A phenylalanine on one of the target's strands stands out at this site, with side chains from two binder helices gathered around it. The target is a nucleotide-diphospho-sugar transferase domain-containing protein from Flavobacterium, possibly a single domain of it, and the binder is a helical minibinder of 64 residues. All structures and binding outcomes described here are computed predictions, and none comes from an assay.

Target sequence: MICMFKPASIACITCWYGEYPWYFPYFLHSCSFNPTIDFYIITDNQEEIKNKSKNVKIVIRILDEIKVLAYKKLGFQINIDTPSKLRDFKPAYGFLFSDIIRKYKFWAFHDIDIVFGSIRTFFPDIILKYDIISSRPQYITGSFCLFRNKEYINRLFMKSKDYKKVFTNPEYFGFEECNFLFEELKRGTSILEIDNPIESMSYIVEKEQKESRIKVYYDFLYIDGISKDIEWNKGVLTYDRFLEIMFYHFKEFKTSCALQSVLRPMPMRYSITKTEILESKAI

Starting binder sequence: MDLYERIRRQLKRILRHLKRTGSSYYEEFKEFLRKVERLYAEGKFDPEEISEEFYRLIMKVLDE

Backbone model:
Amino acid sequence: MICMFKPASIACITCWYGEYPWYFPYFLHSCSFNPTIDFYIITDNQEEIKNKSKNVKIVIRILDEIKVLAYKKLGFQINIDTPSKLRDFKPAYGFLFSDIIRKYKFWAFHDIDIVFGSIRTFFPDIILKYDIISSRPQYITGSFCLFRNKEYINRLFMKSKDYKKVFTNPEYFGFEECNFLFEELKRGTSILEIDNPIESMSYIVEKEQKESRIKVYYDFLYIDGISKDIEWNKGVLTYDRFLEIMFYHFKEFKTSCALQSVLRPMPMRYSITKTEILESKAI
Amino acid sequence: MDLYERIRRQLKRILRHLKRTGSSYYEEFKEFLRKVERLYAEGKFDPEEISEEFYRLIMKVLDE
Repeated sequence: MICMFKPASIACITCWYGEYPWYFPYFLHSCSFNPTIDFYIITDNQEEIKNKSKNVKIVIRILDEIKVLAYKKLGFQINIDTPSKLRDFKPAYGFLFSDIIRKYKFWAFHDIDIVFGSIRTFFPDIILKYDIISSRPQYITGSFCLFRNKEYINRLFMKSKDYKKVFTNPEYFGFEECNFLFEELKRGTSILEIDNPIESMSYIVEKEQKESRIKVYYDFLYIDGISKDIEWNKGVLTYDRFLEIMFYHFKEFKTSCALQSVLRPMPMRYSITKTEILESKAI
Repeated sequence: MDLYERIRRQLKRILRHLKRTGSSYYEEFKEFLRKVERLYAEGKFDPEEISEEFYRLIMKVLDE
């Protein structure tokens, strides 16, 4: 008997506008250790990225092109004053970029201030039977969320009574997550039992799951910001020497890091401390 | 690697850490590992319930 392992195809999508940040090479390097996953970076940055792995794909789309595409697909004019408003649009990526994800079984949105560990370790077949996988236990996470590529799933954001309000207002609503209701949700309150200023993605997803229309898996996949030491070792990410995680989300570390530059050559093993990134010799 | 093996591998690594650091949560995690192994052997391993309990225990260690 020949055991043929062909994991479900995954397309990860992020939008980044302007100059690439100082930590970008760490993100790219971590992608190269996940060769069974394709990473799409939708950007206006035309700088050639030398030595990127085959699974990282640059898609040049200026912001006005995104607005035109959204008008064609949604039937109304969206409002984006600055690229940071795109965070509210993350739940719509599977709908908006259907040409990109057409051949994939799953798509994800994520941020670029991220270093990935071994992504496939966290997505075994039993988990991939779910329709949506979030990176936190009680809400849909903007830092990374995985979706089954199905028309029903890709249109879920439209079930919010407020999605047009969110997409036509330049203000950031936290629509991709929980409209800032983090503390209530951490205390164990259901988002369906809170008075929500807007129906966020977390609200819609929980409602759909309660009605048995989708299956959602809420996981704990990452550590963020300034915390205990994180080690990256040949594509495996470990928090405080005991907990393997799927990714590290820089957050405030990206500005508090003592030396905001990349190690050269890019190491096979390094640690992220509270103040800096330190090379470790690979064994 | 399936979810059972992932969680079991993680729990073993966590237990080594908790023993090394003298954590008061060592016995609780040890009992959880035994529960996970027992449930899996009995065909009663429910991914959602096990992951929810795993998360609750992890948060105790992270708050330490």

That phenylalanine is target Phe242. In the starting model it meets binder Arg13, Ile14 and His17 from helix 1, and Val61 from helix 3. Nearby, target Glu244 forms salt bridges with binder Arg9 and Arg13, and its backbone hydrogen bonds with binder Gln10. Earlier in helix 1, Leu3 rests on target Ile126 and Ile127, while Arg6 lies against target Thr121 and Phe122 and pairs with Asp219.

Along binder helix 3, Pro47 touches target Ile126, and Glu48 and Ser51 hydrogen bond with target Tyr130 and Tyr217 respectively. Binder Tyr55, Ile58, Met59 and Leu62 then cover a largely nonpolar surface made of target Pro137, Phe220, Tyr239 and Leu243. Every edit is made in the binder, and each variant is compared with the parent, meaning the best design at that point.

Leu3Met + Arg13Tyr is predicted to weaken binding. The variant cannot be placed on the target with confidence, so only the old contacts of these helix 1 residues offer clues. Methionine puts a more flexible chain where leucine meets target Ile126 and Ile127. Tyrosine could in principle lie against target Phe242 as Arg13 does, but it has no positive charge to offer Glu244. Either change could be responsible, and the starting design remains the parent.

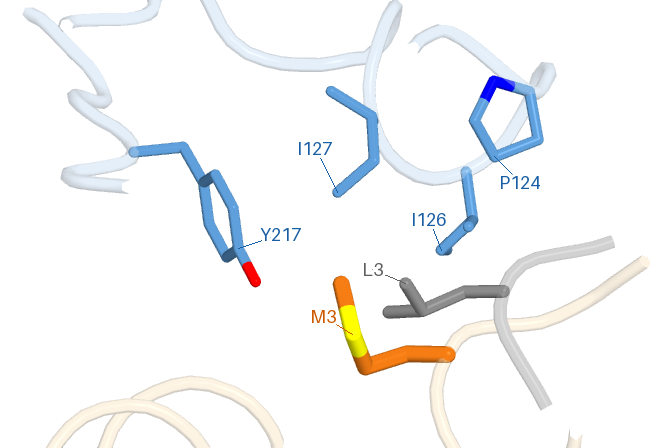
Leu3Met is shown with the old side chain in gray, the new one in orange, and target Pro124, Ile126, Ile127 and Tyr217 in blue. These views use one predicted model apiece and draw its polar contacts as dashes; the text counts only contacts that most of the models share.

Variant Arg6Tyr + Pro47Tyr is modelled as strongly affinity-lowering. Again there is no reliable bound structure to inspect. The helix 1 edit removes the charge that pairs with target Asp219, and the helix 3 edit puts a large aromatic ring where a compact proline sits against target Ile126. Crowding and lost charge pairing are both plausible costs, but this variant cannot separate them. Neither edit is kept.

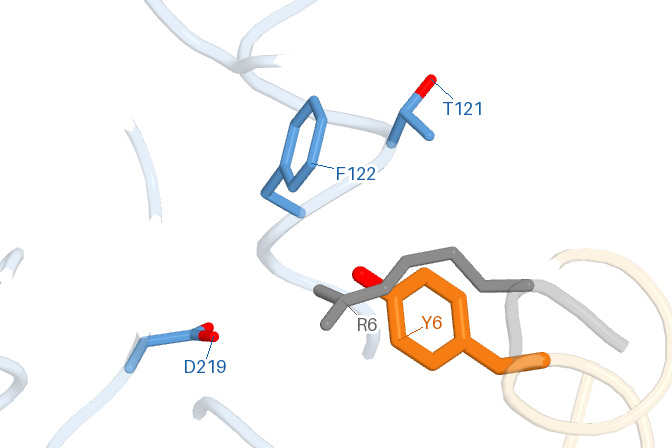
Arg6Tyr is shown with target Thr121, Phe122 and Asp219.

As a result of Glu28Asp, predicted affinity increases. The edit shortens an acidic side chain on helix 2 by one carbon, and neither version keeps a contact with the target. Elsewhere, binder Leu3 gains target Pro124, and binder Ser51 hydrogen bonds with the backbone of target Tyr218. Binder Arg6 leaves target Phe122, while Arg9 loses its salt bridge to target Glu244 and Gln10 its packing there. The benefit is presumably indirect, and these mixed shifts do not explain it. Glu28Asp is carried forward.

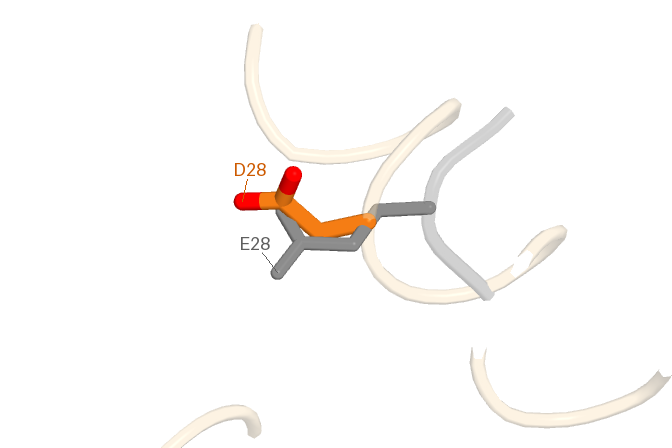
Glu28Asp is shown, with no target residue near enough to draw.

Consider Arg8His, which is expected to worsen binding greatly. Position 8 is on helix 1, but neither arginine nor histidine there engages the target steadily. Binder Leu3 loses target Pro124, whereas Arg6 picks up contacts with target Phe122 and Asp219, and Gln10 with target Glu244. Nothing in that exchange accounts for so large a drop. Histidine favors helices less than arginine and is mostly uncharged, so the cost may lie in the binder's fold or overall charge. The parent keeps Arg8.

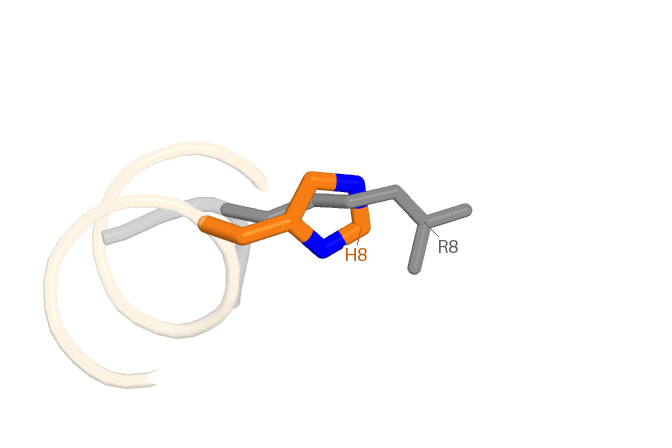
Arg8His is shown, with no target residue close enough to appear.

Modeling suggests that, with Asp2Thr + Leu62Ile, the binder gains affinity for the target. In the N-terminal loop, Thr2 just grazes target Pro124, where aspartate has no lasting contact. On helix 3, Ile62 lies against target Phe220 and Tyr239 as leucine does, offering the same nonpolar bulk in a different shape. Binder Arg6 regains target Phe122, and Arg9 and Gln10 recover their contacts with target Glu244. In exchange, binder Ser51 loses its bond to target Tyr218, and Tyr55 loses packing on target Gln138. Neither edit can be credited alone, and both enter the parent.

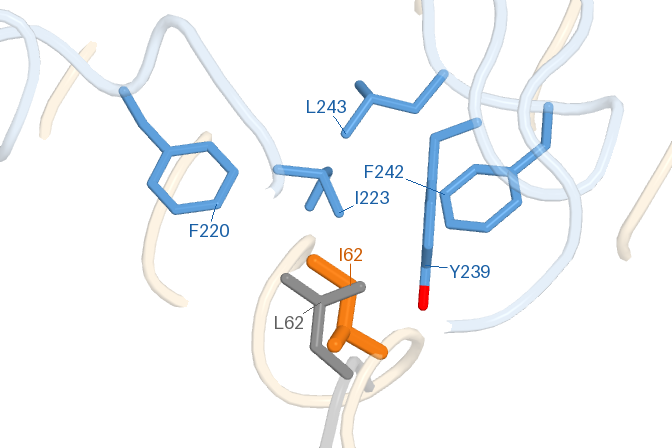
Leu62Ile is shown with target Phe220, Ile223, Tyr239, Phe242 and Leu243.

If Leu3Glu + Tyr55Ile is engineered into this binder, the target is predicted to find it a looser partner. Binder Glu3 still reaches target Ile126 and Ile127 and adds Pro124, while Ile55 keeps target Pro137 and Phe220 and adds Asp219. Touching more residues need not help when the chemistry is mismatched. A carboxylate now lies on a nonpolar patch, where shedding water is probably costly, and a shorter branched chain replaces the aromatic ring beside a proline and a phenylalanine. Either could contribute, and both edits are dropped.

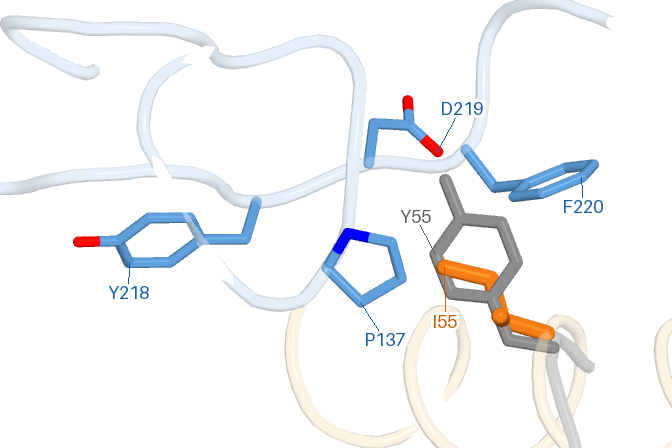
Tyr55Ile is shown with target Pro137, Tyr218, Asp219 and Phe220.

Tyr55Leu + Ile62Val sharply weakens predicted binding. Both edits shrink side chains on helix 3. Leu55 stays on target Phe220 and touches Asp219 but no longer reaches Pro137, and Val62 keeps target Phe220 while losing Tyr239. Binder Glu48 also comes away from target Tyr217. The likely reading is that the helix covers the nonpolar surface less completely, although the share due to each edit is unknown. The parent is unchanged.

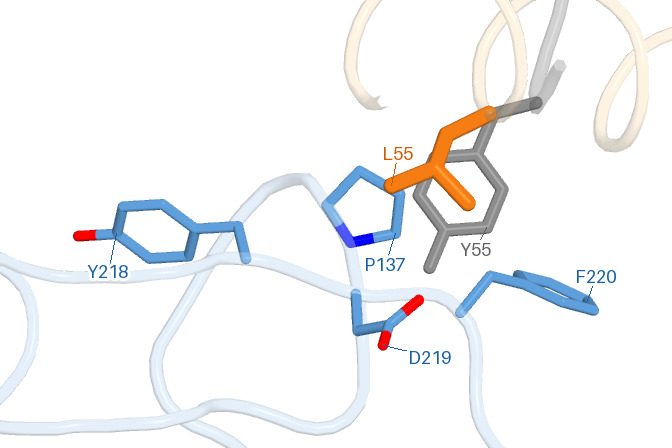
Tyr55Leu is shown with target Pro137, Tyr218, Asp219 and Phe220.

Variant Ile58Ser is computed to be affinity-lowering. In the parent, Ile58 extends from helix 3 onto target Leu243, whereas the small, polar serine holds no contact with the target. Binder Phe54 now meets that leucine, apparently without making up the difference. As this edit comes alone, it suggests that position 58 needs nonpolar bulk, and the isoleucine stays.

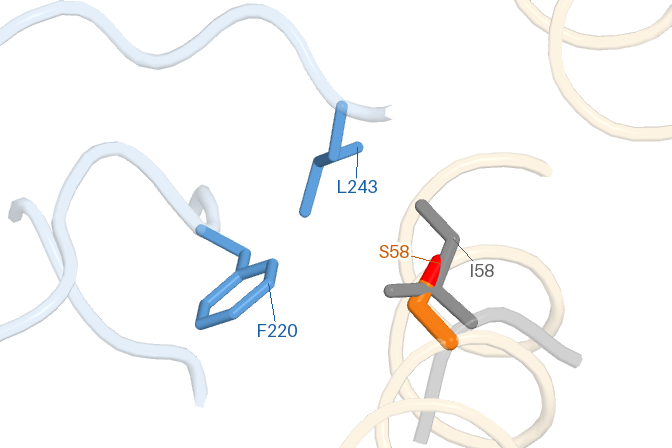
Ile58Ser is shown with target Phe220 and Leu243.

As a result of Tyr55Phe, modelled affinity decreases steeply. The edit removes only a hydroxyl group, and the ring still lies on target Pro137 and Phe220, now touching Asp219 too. Binder Glu48 loses its packing against target Tyr217. The hydroxyl therefore seems to matter in this parent, yet it shows no steady hydrogen bond to the target here, so the contacts leave the size of the loss unexplained. Tyr55 is retained.

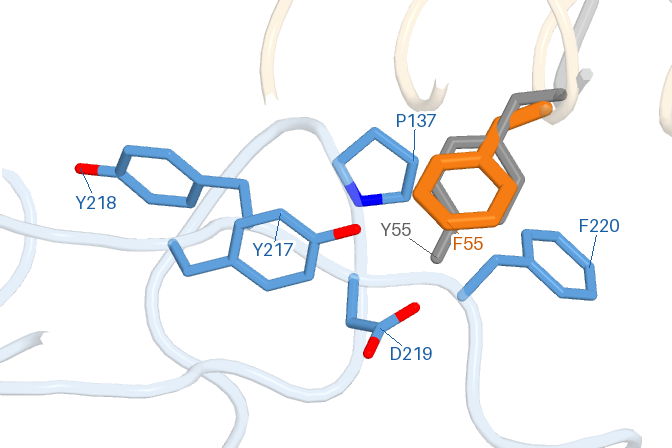
Tyr55Phe is shown with target Pro137, Tyr217, Tyr218, Asp219 and Phe220.

Consider Leu3Tyr + Leu39Asp, which is predicted to improve binding. On helix 1, Tyr3 keeps target Ile126 and Ile127, extends to Pro124 and hydrogen bonds with Tyr217. Tyrosine seems well suited here, with a ring for the nonpolar patch and a hydroxyl for its polar neighbor. Position 39, on helix 2, has no persistent target contact before or after.

Elsewhere, binder Arg6 gains a hydrogen bond to the backbone of target Thr121, and Gln10 shifts its packing from target Glu244 to Leu243. Target Tyr217 trades its bond with binder Ser51 for one with the backbone of Pro47. The contacts make Tyr3 the easier explanation, but an indirect effect of Asp39 cannot be excluded. Both edits are carried forward.

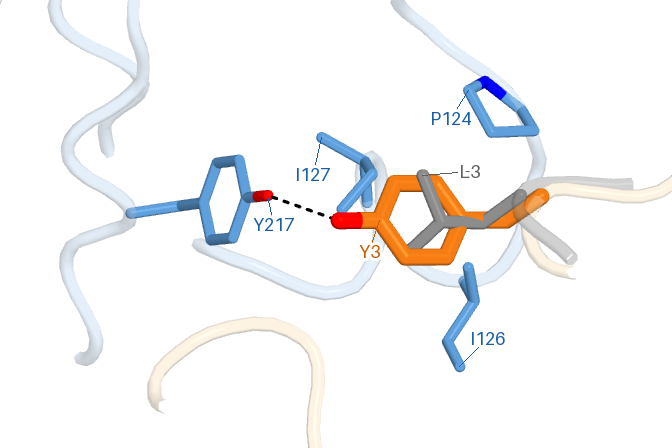
Leu3Tyr is shown with target Pro124, Ile126, Ile127 and Tyr217.

Modeling suggests that, upon Arg6Ala, the binder loses affinity for the target. The long arginine reaches from helix 1 across target Thr121 and Phe122 and hydrogen bonds with the Thr121 backbone. Alanine maintains none of this, and binder Gln10 also slips off target Leu243. These lost contacts probably account for the decline in this background, and the variant is set aside.

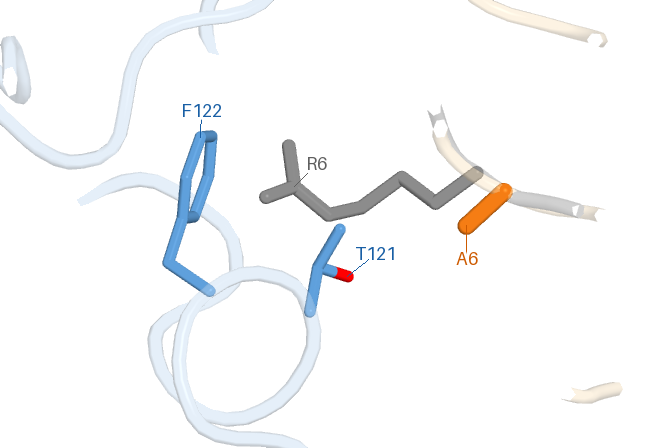
Arg6Ala is shown with target Thr121 and Phe122.

If His17Ile + Glu48Leu is built into the parent, the target is expected to find it a much looser partner. On helix 1, Ile17 touches target Phe242 as histidine does. On helix 3, Leu48 gives up glutamate's hydrogen bond and packing with target Tyr130 and lies against Tyr217 instead. The salt bridge from binder Arg9 to target Glu244 also disappears. Leaving the Tyr130 hydroxyl without its acceptor is a plausible cost, though isoleucine may also fit Phe242 less well than a flat ring. Neither edit is adopted.

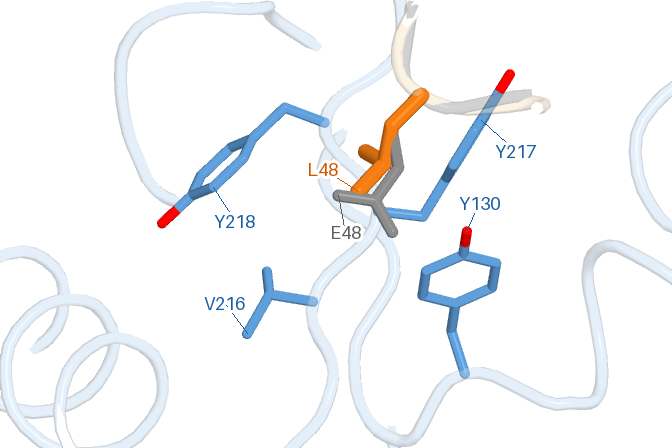
Glu48Leu is shown with target Tyr130, Val216, Tyr217 and Tyr218.

As a result of Arg6Ala + Phe45Leu, computed affinity increases. Ala6 only brushes target Thr121, giving up arginine's packing and hydrogen bond. In the loop before helix 3, Phe45 has a marginal contact with target Ile126, and Leu45 has no steady one. Binder Gln10 gains packing on target Glu244 and Pro47 on target Ile127, while Tyr3 loses its hydrogen bond to target Tyr217.

Arg6Ala alone is unfavorable in this same parent, so the reversal traces to Phe45Leu, at least in the company of Ala6. A smaller loop residue may let the helices settle differently, but the contacts do not establish a mechanism. The pair enters the parent together.

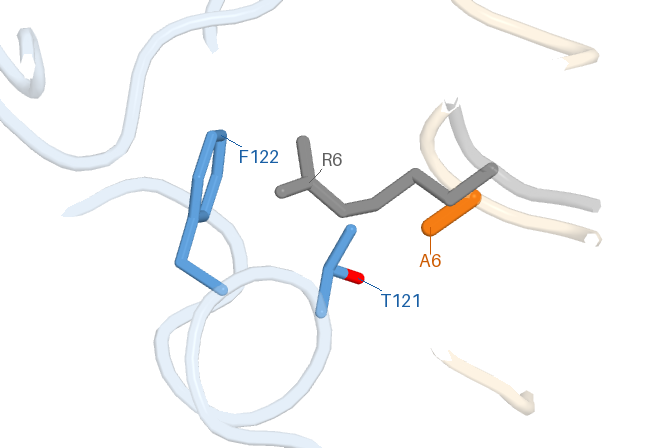
Arg6Ala is shown beside target Thr121 and Phe122.

Consider Tyr55Phe + Glu64Arg, which leaves predicted binding about where it is. In this parent, binder Tyr55 hydrogen bonds with target Gln138 as well as resting on Pro137 and Phe220. Phe55 touches the same residues without the bond. At the binder's C-terminus, Glu64 skims target Lys228, whereas Arg64 finds no regular partner. The backbone bond from binder Pro47 to target Tyr217 is also lost. The contacts do not say why Tyr55Phe is tolerated now: Arg64 may compensate, or the intervening edits may have made the hydroxyl less important. With no clear gain, the parent stands.

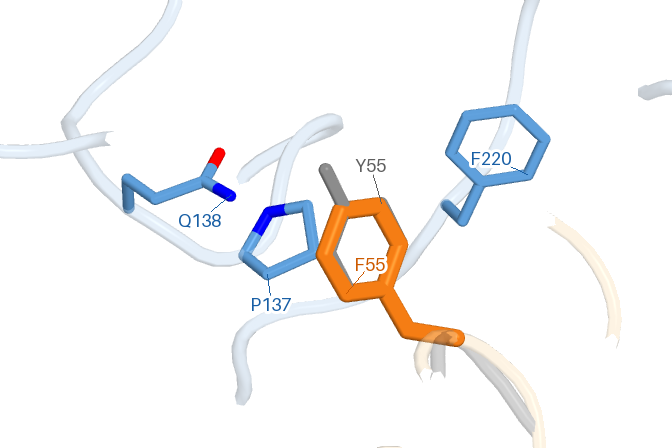
Tyr55Phe is shown with target Pro137, Gln138 and Phe220.

Modeling suggests that, upon Tyr55Asp, the binder loses affinity. Asp55 touches only target Pro137, giving up both the packing on Phe220 and the hydrogen bond to Gln138. A short, charged side chain is probably a poor replacement for a broad ring on this mostly nonpolar surface. The edit is not kept.

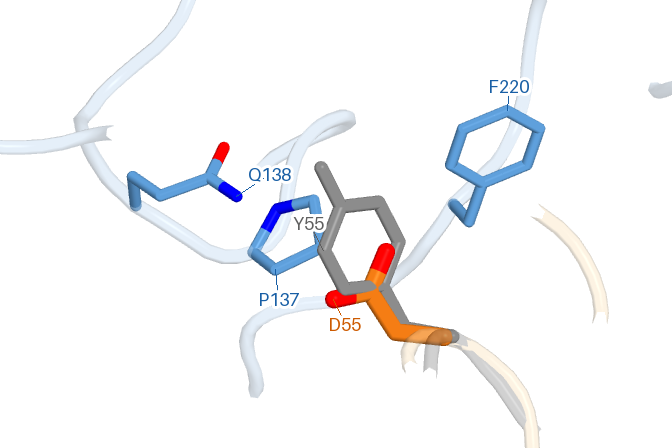
Tyr55Asp is shown with target Pro137, Gln138 and Phe220.

The best design overall carries Asp2Thr + Leu3Tyr + Arg6Ala + Glu28Asp + Leu39Asp + Phe45Leu + Leu62Ile. It is predicted to bind far better than the starting design, and its interface is modelled with confidence.

Final binder sequence: MTYYEAIRRQLKRILRHLKRTGSSYYEDFKEFLRKVERDYAEGKLDPEEISEEFYRLIMKVIDE

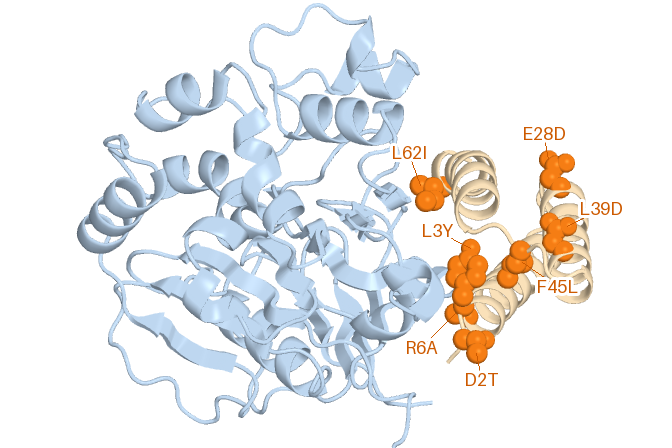
The whole final complex is shown with the target in pale blue, the binder in pale orange, and side chains that differ from the start as orange spheres.

The predictions favor a binder that covers target Phe220, Tyr239, Phe242 and Leu243 with substantial nonpolar side chains. Helix 3 supplies these through Phe54, Ile58, Met59, Val61 and Ile62, while Arg13, Ile14 and His17 close around target Phe242 from helix 1. Tyrosine is the preferred residue at binder position 55, where its ring meets target Pro137 and Phe220 and it can hydrogen bond with Gln138. No variant replacing it improves on its parent. At binder position 3, the best design uses another tyrosine to cover target Pro124, Ile126 and Ile127, with the compact Pro47 alongside.

Around this core, the favored models keep polar partners: binder Arg9 and Arg13 for the charge of target Glu244, Gln10 for its backbone, Glu48 for target Tyr130, and Ser51 for the backbone of target Tyr218. None of these is edited alone, so their importance is inferred mainly from the structures.

The predictions argue against a small polar residue at binder position 58, aspartate at 55 and histidine at 8. With less certainty, because the edits come in pairs, they also disfavor a negative charge at 3, aliphatic residues at 55, a shorter chain at 62, and the loss of Arg13 or Glu48. They support Asp28 despite its distance from the target, and Ala6 only together with Leu45, so positions outside the interface deserve attention and an edit is best judged in the background that will carry it.